# A Nanobody on a Halobacterial Output Domain: Side Chains at a Mixed Interface

The target is a halobacterial output domain-containing protein from Halorubellus, and the binder is a nanobody, a single antibody domain of 112 residues. Both chains are numbered sequentially from their first residue, so the nanobody numbers follow no antibody scheme.

Target sequence: MNAPSFEPTFDADDGRYHLECSWDGRDQPGLVVIQAVADVLGRDPLDLEPLQATVDVDALTKLLTRHETPSLLVTFEYADATVTIDRSGSVTIDPD

Starting design: EVQLVESGGGLVQAGGSLRLSCVASGISSSRSSLAWYRQPPGNERDWVATIQSERPYYADSVKGRFTVSRDNAKNTLYLQMNSLEPEDTATYYCWDEFRQIWGQGTLVTVSS

A model of the two together, with the target as the first chain:
């Protein structure tokens, strides 16, 4: 299966980019973060640093997919952006 | 079908060297983010190194001792491991980040 394409939507009210995903479906959190940040920054995903150099992707995936309620919010810096991601599938990207 | 096959594992003395290979079939390694992970006995899988756009990245625990590289003509990822220590004992796995596939692993045992 080819990697999915994720296109965040700009929200003029908060100046950030937003995307809705489904962790119960086929969306892999690490891949979503990489492709969404690349899209927001207008860069090839291959030109970004690997996400593993910034966060433990296995741990992130376990946190987002192992619980039934959306009570967790994770925020971290990746490449030239700040990423916020939660269990409900909400991803927010704030470019530097 | 896409597959990653690791090889080159074995028994080596502490202070020794070993080179692992990961052959990718069904994909071009030049358009992939390819990584090495390792799983020590009884422990969780840990990231070791990644090569992406010809640039290598390393976990702190292996910097200066391990070198990741690739040969795009052979669709092969390499891990050169020098100055091996017993704590490097693990099954080493190749990972394609964009396709989300793992190889089957190759066992490295470092004896003191």
């Amino acid at each position: 299966m080819n990697a999915p394409s994720f296109e965040p939507t700009f929200d003029a009210d908060d100046g950030r980019y937003h995307l809705e995903c489904s962790w119960d479906g086929r969306d892999q959190p690490g891949l979503v973060v990489i492709q969404a940040v690349a899209d927001v920054l207008g860069r090839d995903p291959l030109d970004l640093e690997p996400l593993q150099a910034t966060v433990d992707v296995d741990a992130l995936t376990k946190l987002l997919t192992r619980h039934e309620t959306p009570s967790l919010l994770v925020t971290f810096e990746y490449a030239d952006a700040t990423v916020t991601i939660d269990r409900s599938g909400s991803v927010t990207i704030d470019p530097d | 079908e896409v597959q990653l096959v690791e090889s080159g594992g074995g028994l080596v003395q502490a202070g020794g060297s070993l080179r692992l290979s990961c052959v990718a079939s069904g994909i071009s390694s030049s358009r992939s983010s390819l990584a090495w992970y390792r799983q020590p006995p009884g422990n969780e899988r840990d990231w070791v190194a990644t090569i992406q756009s010809e640039r290598p990245y390393y976990a702190d625990s292996v910097k200066g001792r391990f070198t990741v590289s690739r040969d795009n003509a052979k669709n092969t990822l390499y891990l050169q491991m020098n100055s091996l220590e017993p704590e490097d004992t693990a099954t080493y796995y190749c990972w394609d980040e964009f396709r989300q596939i793992w190889g089957q692993g190759t066992l490295v045992t470092v004896s003191s």

The labels "better" and "poorer" below rest on computed interface scores, not on measured affinities, and the structures are computed too. Whether any of these designs really binds is unknown.

In the starting model, the nanobody sits on a surface that is partly greasy and partly acidic. Its CDR1 residue R31 forms a salt bridge with target D44 and rests against target L46. In CDR2, T50 lies against target P50, and Y57 covers target E49 and P50. Between them, binder Q52 H-bonds to the backbone of target P45 and L48 and touches L46, while S53 H-bonds to the backbone of L46 and to D47. CDR3 adds E97 against target I34, F98 against P45 and L46, and Q100 against Q28. The framework helps as well: Y37 H-bonds to target Q52, E44 pairs with target K62, and W47 lies over target Q52 and A53. This design is the first reference, and each step changes the reference of the moment.

## 1. R31->S/Y57->I

This step makes two swaps, R31->S in CDR1 and Y57->I in CDR2. The double variant is a much poorer predicted binder, and the reference stands. R31 had supplied the salt bridge to target D44, and Y57 the cover over E49 and P50. Neither new side chain is placed reliably by the model. Serine has no charge to offer D44, which probably contributes, but the pair does not show how the loss divides.

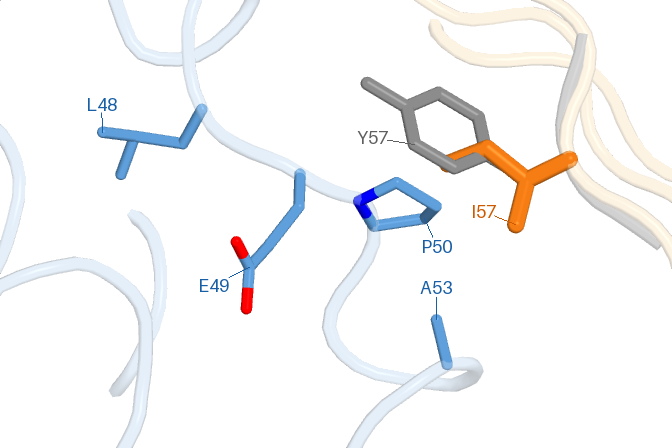
Y57->I laid onto the earlier pose, with target L48, E49, P50 and A53; the old side chain is gray, the new one orange and the target blue. These views use one predicted model apiece and draw its polar contacts as dashes; only those that persist from model to model count as bonds in the text.

## 2. S30->T/R31->Y

Two neighbors in CDR1 change here, S30->T and R31->Y. Together they make a much poorer predicted binder, so neither is kept. S30 only grazes target L46, whereas R31 holds D44 and lies on L46. The model gives no dependable position for T30 or Y31. Tyrosine can cover a greasy residue but carries no positive charge for D44, a likely part of the problem.

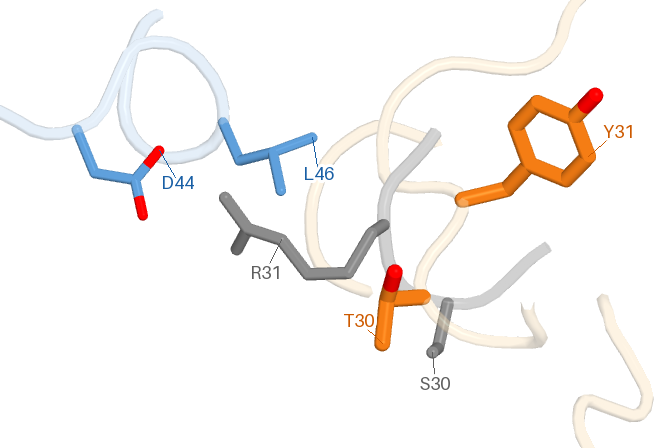
S30->T and R31->Y laid onto the earlier pose, beside target D44 and L46.

## 3. Q52->S/S53->D

Both swaps fall in CDR2: Q52->S and S53->D. The result is a much poorer predicted binder, and the reference is unchanged. Q52 had H-bonded to the backbone of target P45 and L48, and S53 to the backbone of L46 and to D47. The new contacts cannot be read with confidence. An aspartate facing target D47 would set like charges together, which may well hurt, though the shorter residue at 52 is not ruled out.

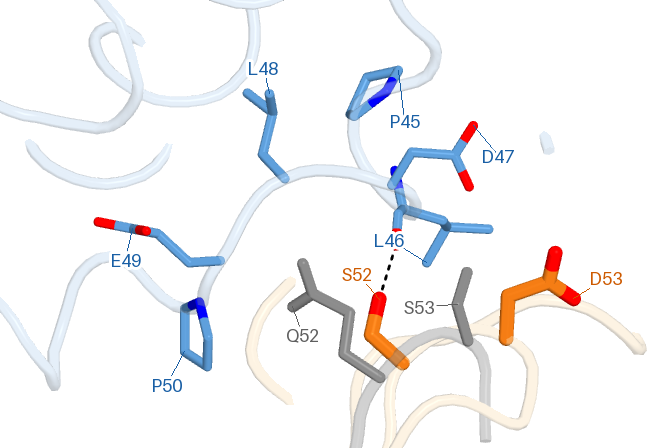
Q52->S and S53->D near target P45, L46, D47, L48, E49 and P50.

## 4. Y57->N

The single swap is Y57->N, in CDR2. It too is a much poorer predicted binder and is dropped. Y57 had spread over target E49 and P50; N57 has no reliably modelled contact to replace that. Asparagine is smaller and lacks an aromatic ring, so it probably covers the proline less well.

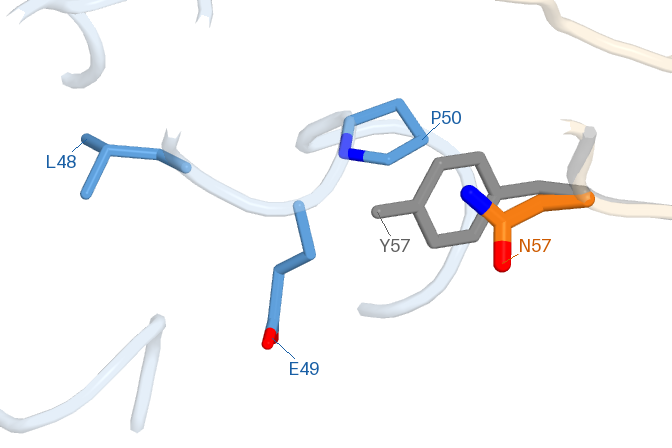
Y57->N laid onto the earlier pose, with target L48, E49 and P50.

## 5. R31->Y

R31->Y is now made alone, with S30 left in place. Again the variant is a much poorer predicted binder, and R31 stays. The salt bridge to target D44 and the contact with L46 are no longer seen in any trustworthy arrangement. Because this swap stands by itself, it shows that losing R31 is enough for a large predicted loss, most likely through the missing charge.

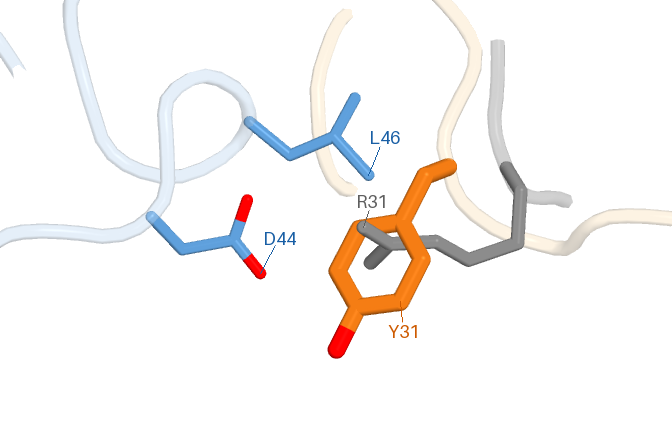
R31->Y laid onto the earlier pose, beside target D44 and L46.

## 6. Q52->K

Here CDR2 residue Q52 becomes lysine, Q52->K. As a predicted binder the variant is much poorer, and the glutamine remains. Q52 had paired H-bonds to the backbone of target P45 and L48 with contact on L46. K52 cannot be placed with confidence. Lysine brings a full charge where a neutral polar group had served, and acidic residues nearby do not appear to compensate.

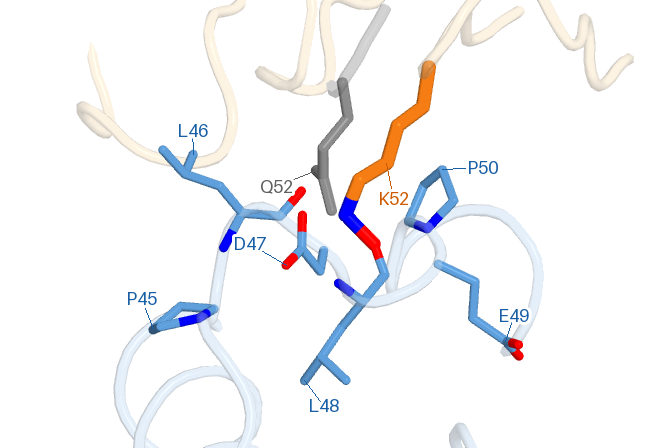
Q52->K near target P45, L46, D47, L48, E49 and P50.

## 7. Q100->R

The swap is Q100->R, in CDR3. This makes a much poorer predicted binder, so the reference holds. Q100 had lain against target Q28, and no firm contact can be assigned to R100. Arginine is larger and charged, and may be hard to fit where a neutral side chain sat.

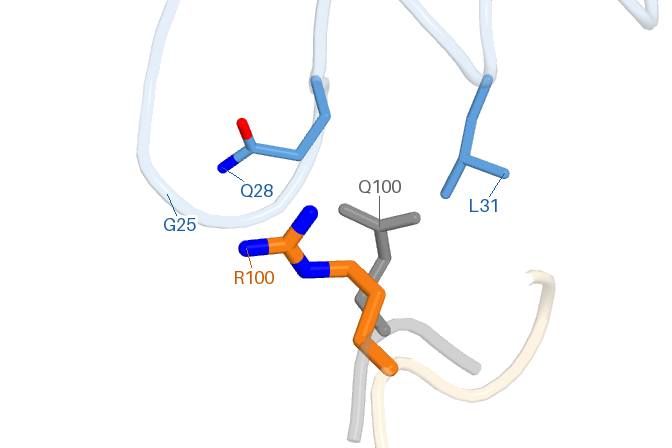
Q100->R near target G25, Q28 and L31.

## 8. Y57->L

Position 57 changes again, this time by Y57->L. The leucine variant is a much poorer predicted binder and is not carried forward. Y57 had covered target E49 and P50, while the modelled placement of L57 cannot be trusted. Leucine is greasy but not aromatic, which suggests that greasiness alone does not replace the ring.

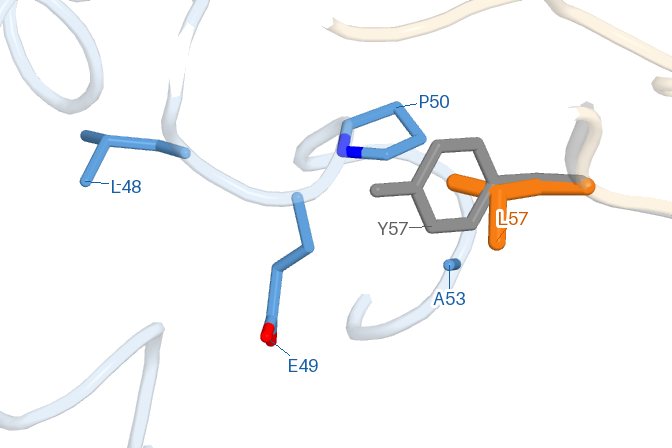
Y57->L laid onto the earlier pose, with target L48, E49, P50 and A53.

## 9. Y57->W/R99->A

Two swaps are made, Y57->W in CDR2 and R99->A in CDR3. This variant is a better predicted binder, and both changes enter the reference. W57 keeps the contacts with target E49 and P50 that Y57 had. R99 had only grazed target M1, and A99 has no steady contact. Elsewhere, F98 now also reaches target L31, while Q52 gives up its H-bond to the backbone of P45. The larger aromatic surface of tryptophan may help, but the two swaps are not separated.

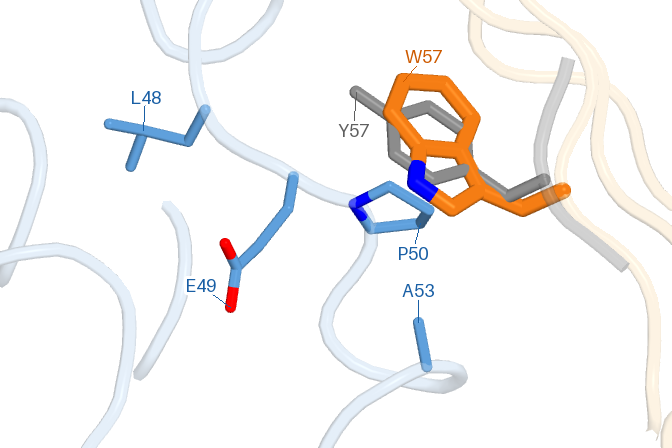
Y57->W beside target L48, E49, P50 and A53.

## 10. S32->L/S53->T

From the new reference, S32->L changes CDR1 and S53->T changes CDR2. The pair is a much poorer predicted binder, and both serines are retained. L32 does gain contact with target L46, which S32 had only skimmed. Yet T53 loses the H-bond to the L46 backbone, R31 loses both D44 and L46, and Q52 no longer touches L46. The bulkier leucine may be crowding its neighbors; in any case, one new greasy contact does not offset those losses.

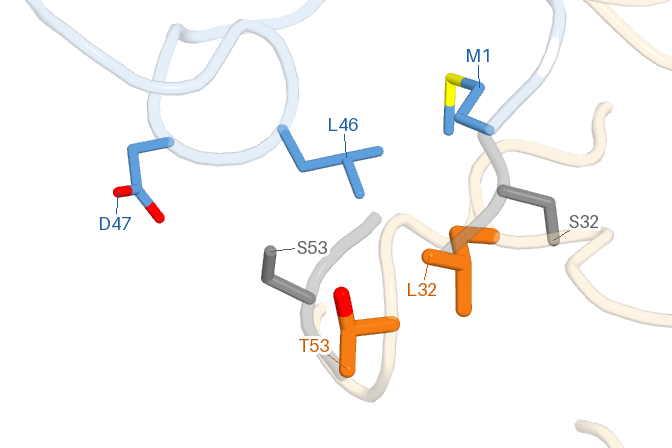
S32->L and S53->T near target M1, L46 and D47.

## 11. Q100->R

Q100->R is tried once more, now alongside W57 and A99. It is still a much poorer predicted binder and is left out. In this reference, Q100 lies against target L31 as well as Q28; the arginine has no dependable contact with either. A charged group beside a leucine is a plausible handicap, and the altered surroundings do not rescue it.

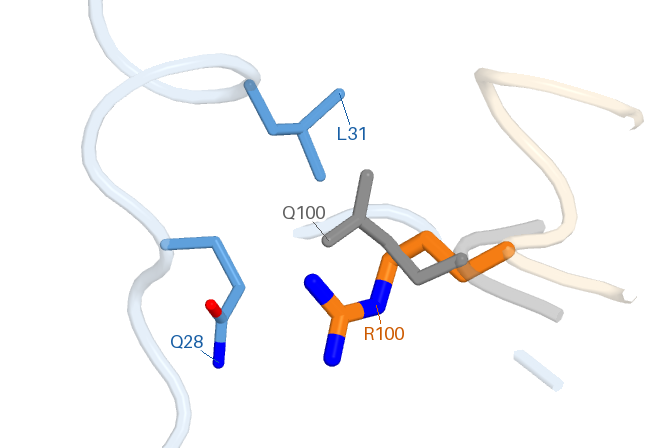
Q100->R beside target Q28 and L31.

## 12. E97->R/W57->Y

This step combines E97->R in CDR3 with W57->Y in CDR2. Together they give a much poorer predicted binder, and the reference keeps E97 and W57. E97 had touched target I34 and H-bonded to target Q52, while W57 covered E49 and P50. The new side chains are not confidently placed. Since Y57 already served in the starting design, the charge reversal at 97 is the likelier cause, but this pair cannot prove it.

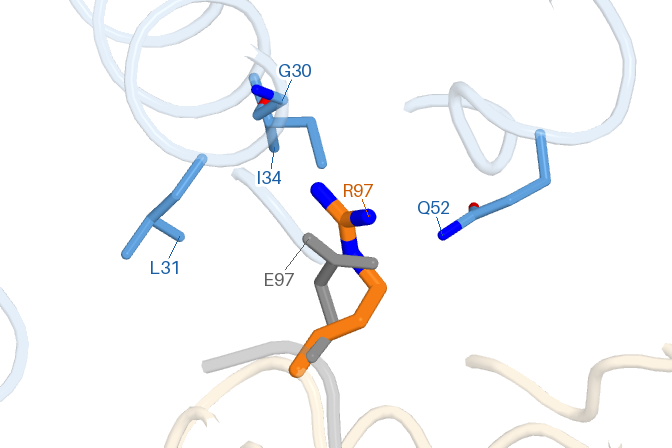
E97->R laid onto the earlier pose, with target G30, L31, I34 and Q52.

## 13. S33->D

In CDR1, S33->D is the only swap. The aspartate variant is a much poorer predicted binder, and S33 stays. The serine had merely brushed target L46, so little direct contact was at stake, and D33 has no reliable pose. A negative charge beside a greasy leucine is probably unwelcome.

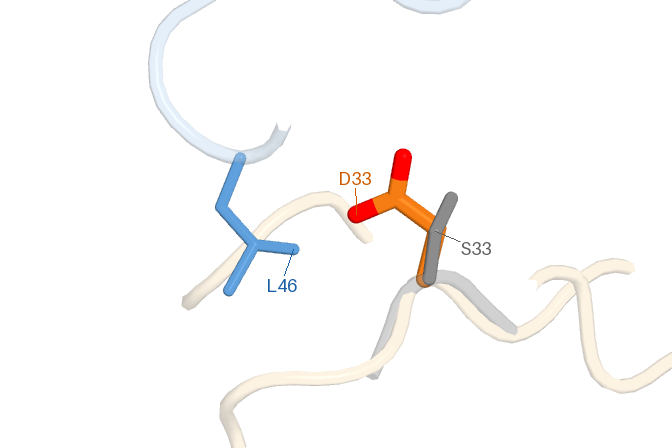
S33->D laid onto the earlier pose, with target L46.

## 14. Q52->E/S53->H

Two CDR2 neighbors change together, Q52->E and S53->H. They make a much poorer predicted binder, so neither is adopted. In the reference, Q52 H-bonds to the backbone of target L46 and L48, and S53 to that of L46. Those bonds have no trustworthy counterpart in the variant. Glutamate is close to glutamine in size but negative, a likely drawback near target D47 and E49; the share due to histidine is unknown.

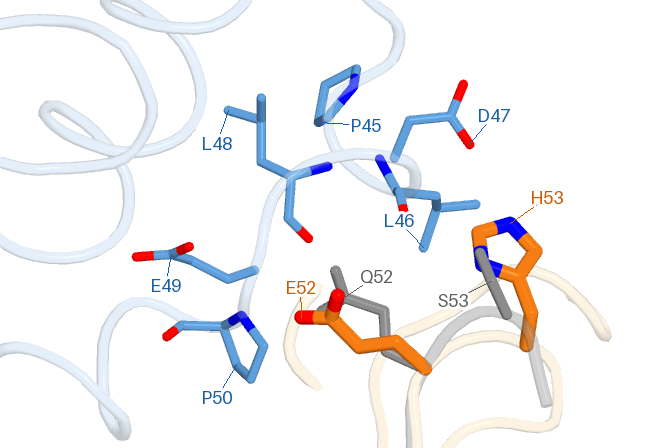
Q52->E and S53->H laid onto the earlier pose, near target P45, L46, D47, L48, E49 and P50.

## 15. T50->V

The swap T50->V replaces a CDR2 threonine with a side chain of similar size. Even so, the variant is a much poorer predicted binder, and T50 is kept. T50 had rested against target P50, a contact valine might be expected to manage, but V50 is not placed with confidence. The contacts do not explain so large a drop.

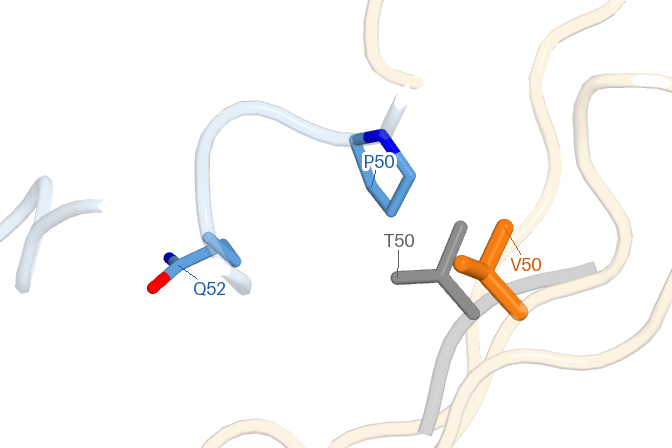
T50->V beside target P50 and Q52.

## 16. Q52->F/S53->R

Q52->F and S53->R are made together in CDR2. The combination is a much poorer predicted binder and goes no further. It removes Q52's H-bonds to the backbone of target L46 and L48, along with S53's to L46, and neither F52 nor R53 is modelled reliably. Phenylalanine cannot make side-chain H-bonds, a probable cost at 52, but the pair leaves the effect of R53 open.

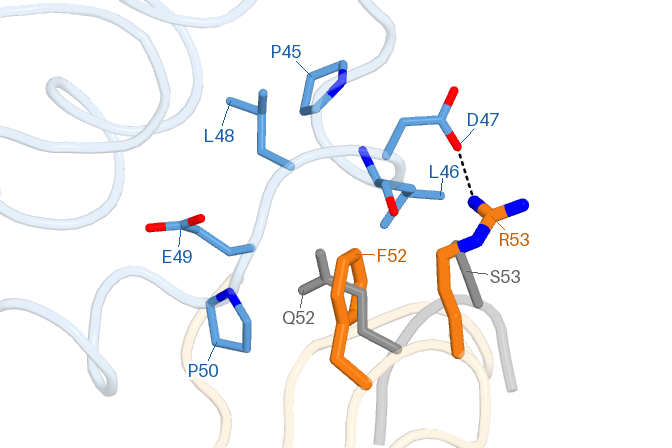
Q52->F and S53->R near target P45, L46, D47, L48, E49 and P50.

## 17. S32->A/W57->F

S32->A in CDR1 is joined by W57->F in CDR2. The outcome is a much poorer predicted binder, and the reference stands. A32 settles against target L46, but R31 loses its salt bridge to D44 and its contact with L46. F57 still meets P50 but no longer E49. The smaller phenylalanine ring may explain that narrower reach; which swap disturbs R31 is unresolved.

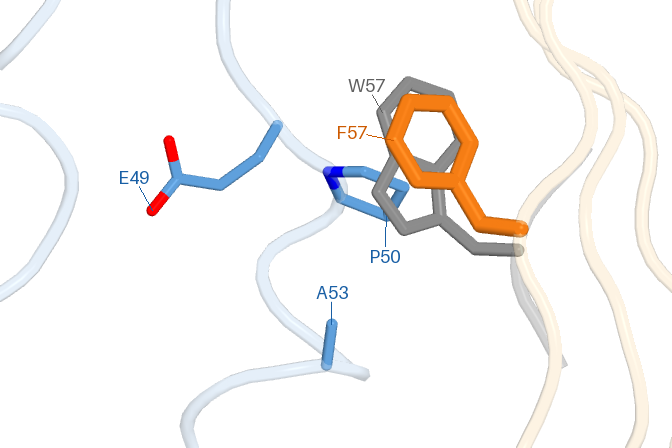
W57->F beside target E49, P50 and A53.

## 18. S53->R

S53->R is made alone in CDR2, with Q52 untouched. The variant is a better predicted binder, and R53 joins the reference. S53 had offered an H-bond to the backbone of target L46. R53 instead forms salt bridges with D44 and D47 and lies against L46. Its positive charge suits this acidic patch, the likely source of the gain.

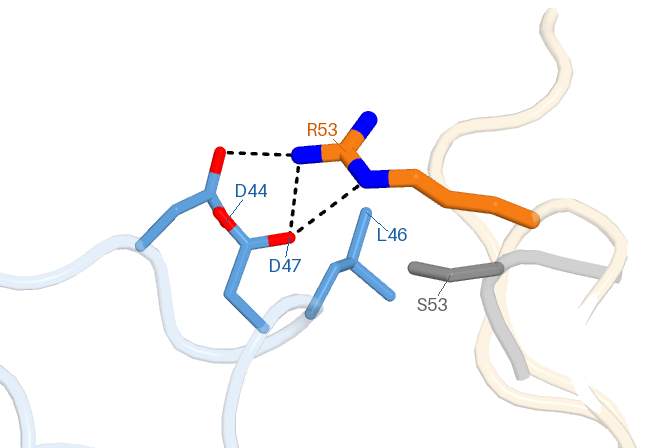
S53->R with target D44, L46 and D47.

## The final design

The last reference is the overall best. It carries Y57->W, R99->A and S53->R, and is a far better predicted binder than the starting design, with a confidently modelled interface.

Final design: EVQLVESGGGLVQAGGSLRLSCVASGISSSRSSLAWYRQPPGNERDWVATIQRERPWYADSVKGRFTVSRDNAKNTLYLQMNSLEPEDTATYYCWDEFAQIWGQGTLVTVSS

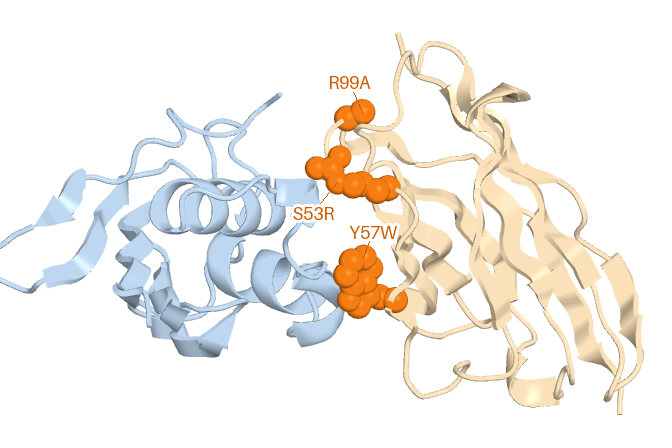
The whole final complex, with the target pale blue, the binder pale orange and the side chains that differ from the start as orange spheres.

## What this target wants from a binder

The predictions favor positive charge facing target D44 and D47. Arginine at binder 31 and 53 supplies it, and both also touch L46. Tyrosine alone at 31 costs a great deal. At 53, arginine helps when Q52 is present but not when phenylalanine replaces it, which points to Q52 as a partner worth keeping. Aspartate, threonine and histidine at 53 all appear in poorer variants, though always with a second swap.

Position 52 favors a neutral, polar side chain long enough to H-bond to the target backbone at L46 and L48. Lysine fails there alone; serine, glutamate and phenylalanine fail in pairs.

Over target E49 and P50, position 57 favors a broad aromatic. Tryptophan belongs to the best design, although it arrived with A99, while leucine and asparagine fail alone. T50 is also best left as it is, for reasons the contacts do not show.

In CDR3, the predictions favor neutral glutamine at 100, near target Q28 and L31, since arginine fails there twice. They also favor E97, beside I34 and Q52, but less certainly, because its only replacement came in a pair. F98 covers L31, P45 and L46 and was never varied.

In CDR1, small serines at 32 and 33 look safest. An acid at 33 is costly, and both variants altered at 32 lose R31's contacts, though each carried another swap. The framework contacts, Y37 with target Q52, E44 with K62, R45 with D58 and W47 with Q52 and A53, belong to the final model but were not tested. The general caution is to avoid trading an established polar or charged contact for extra grease alone.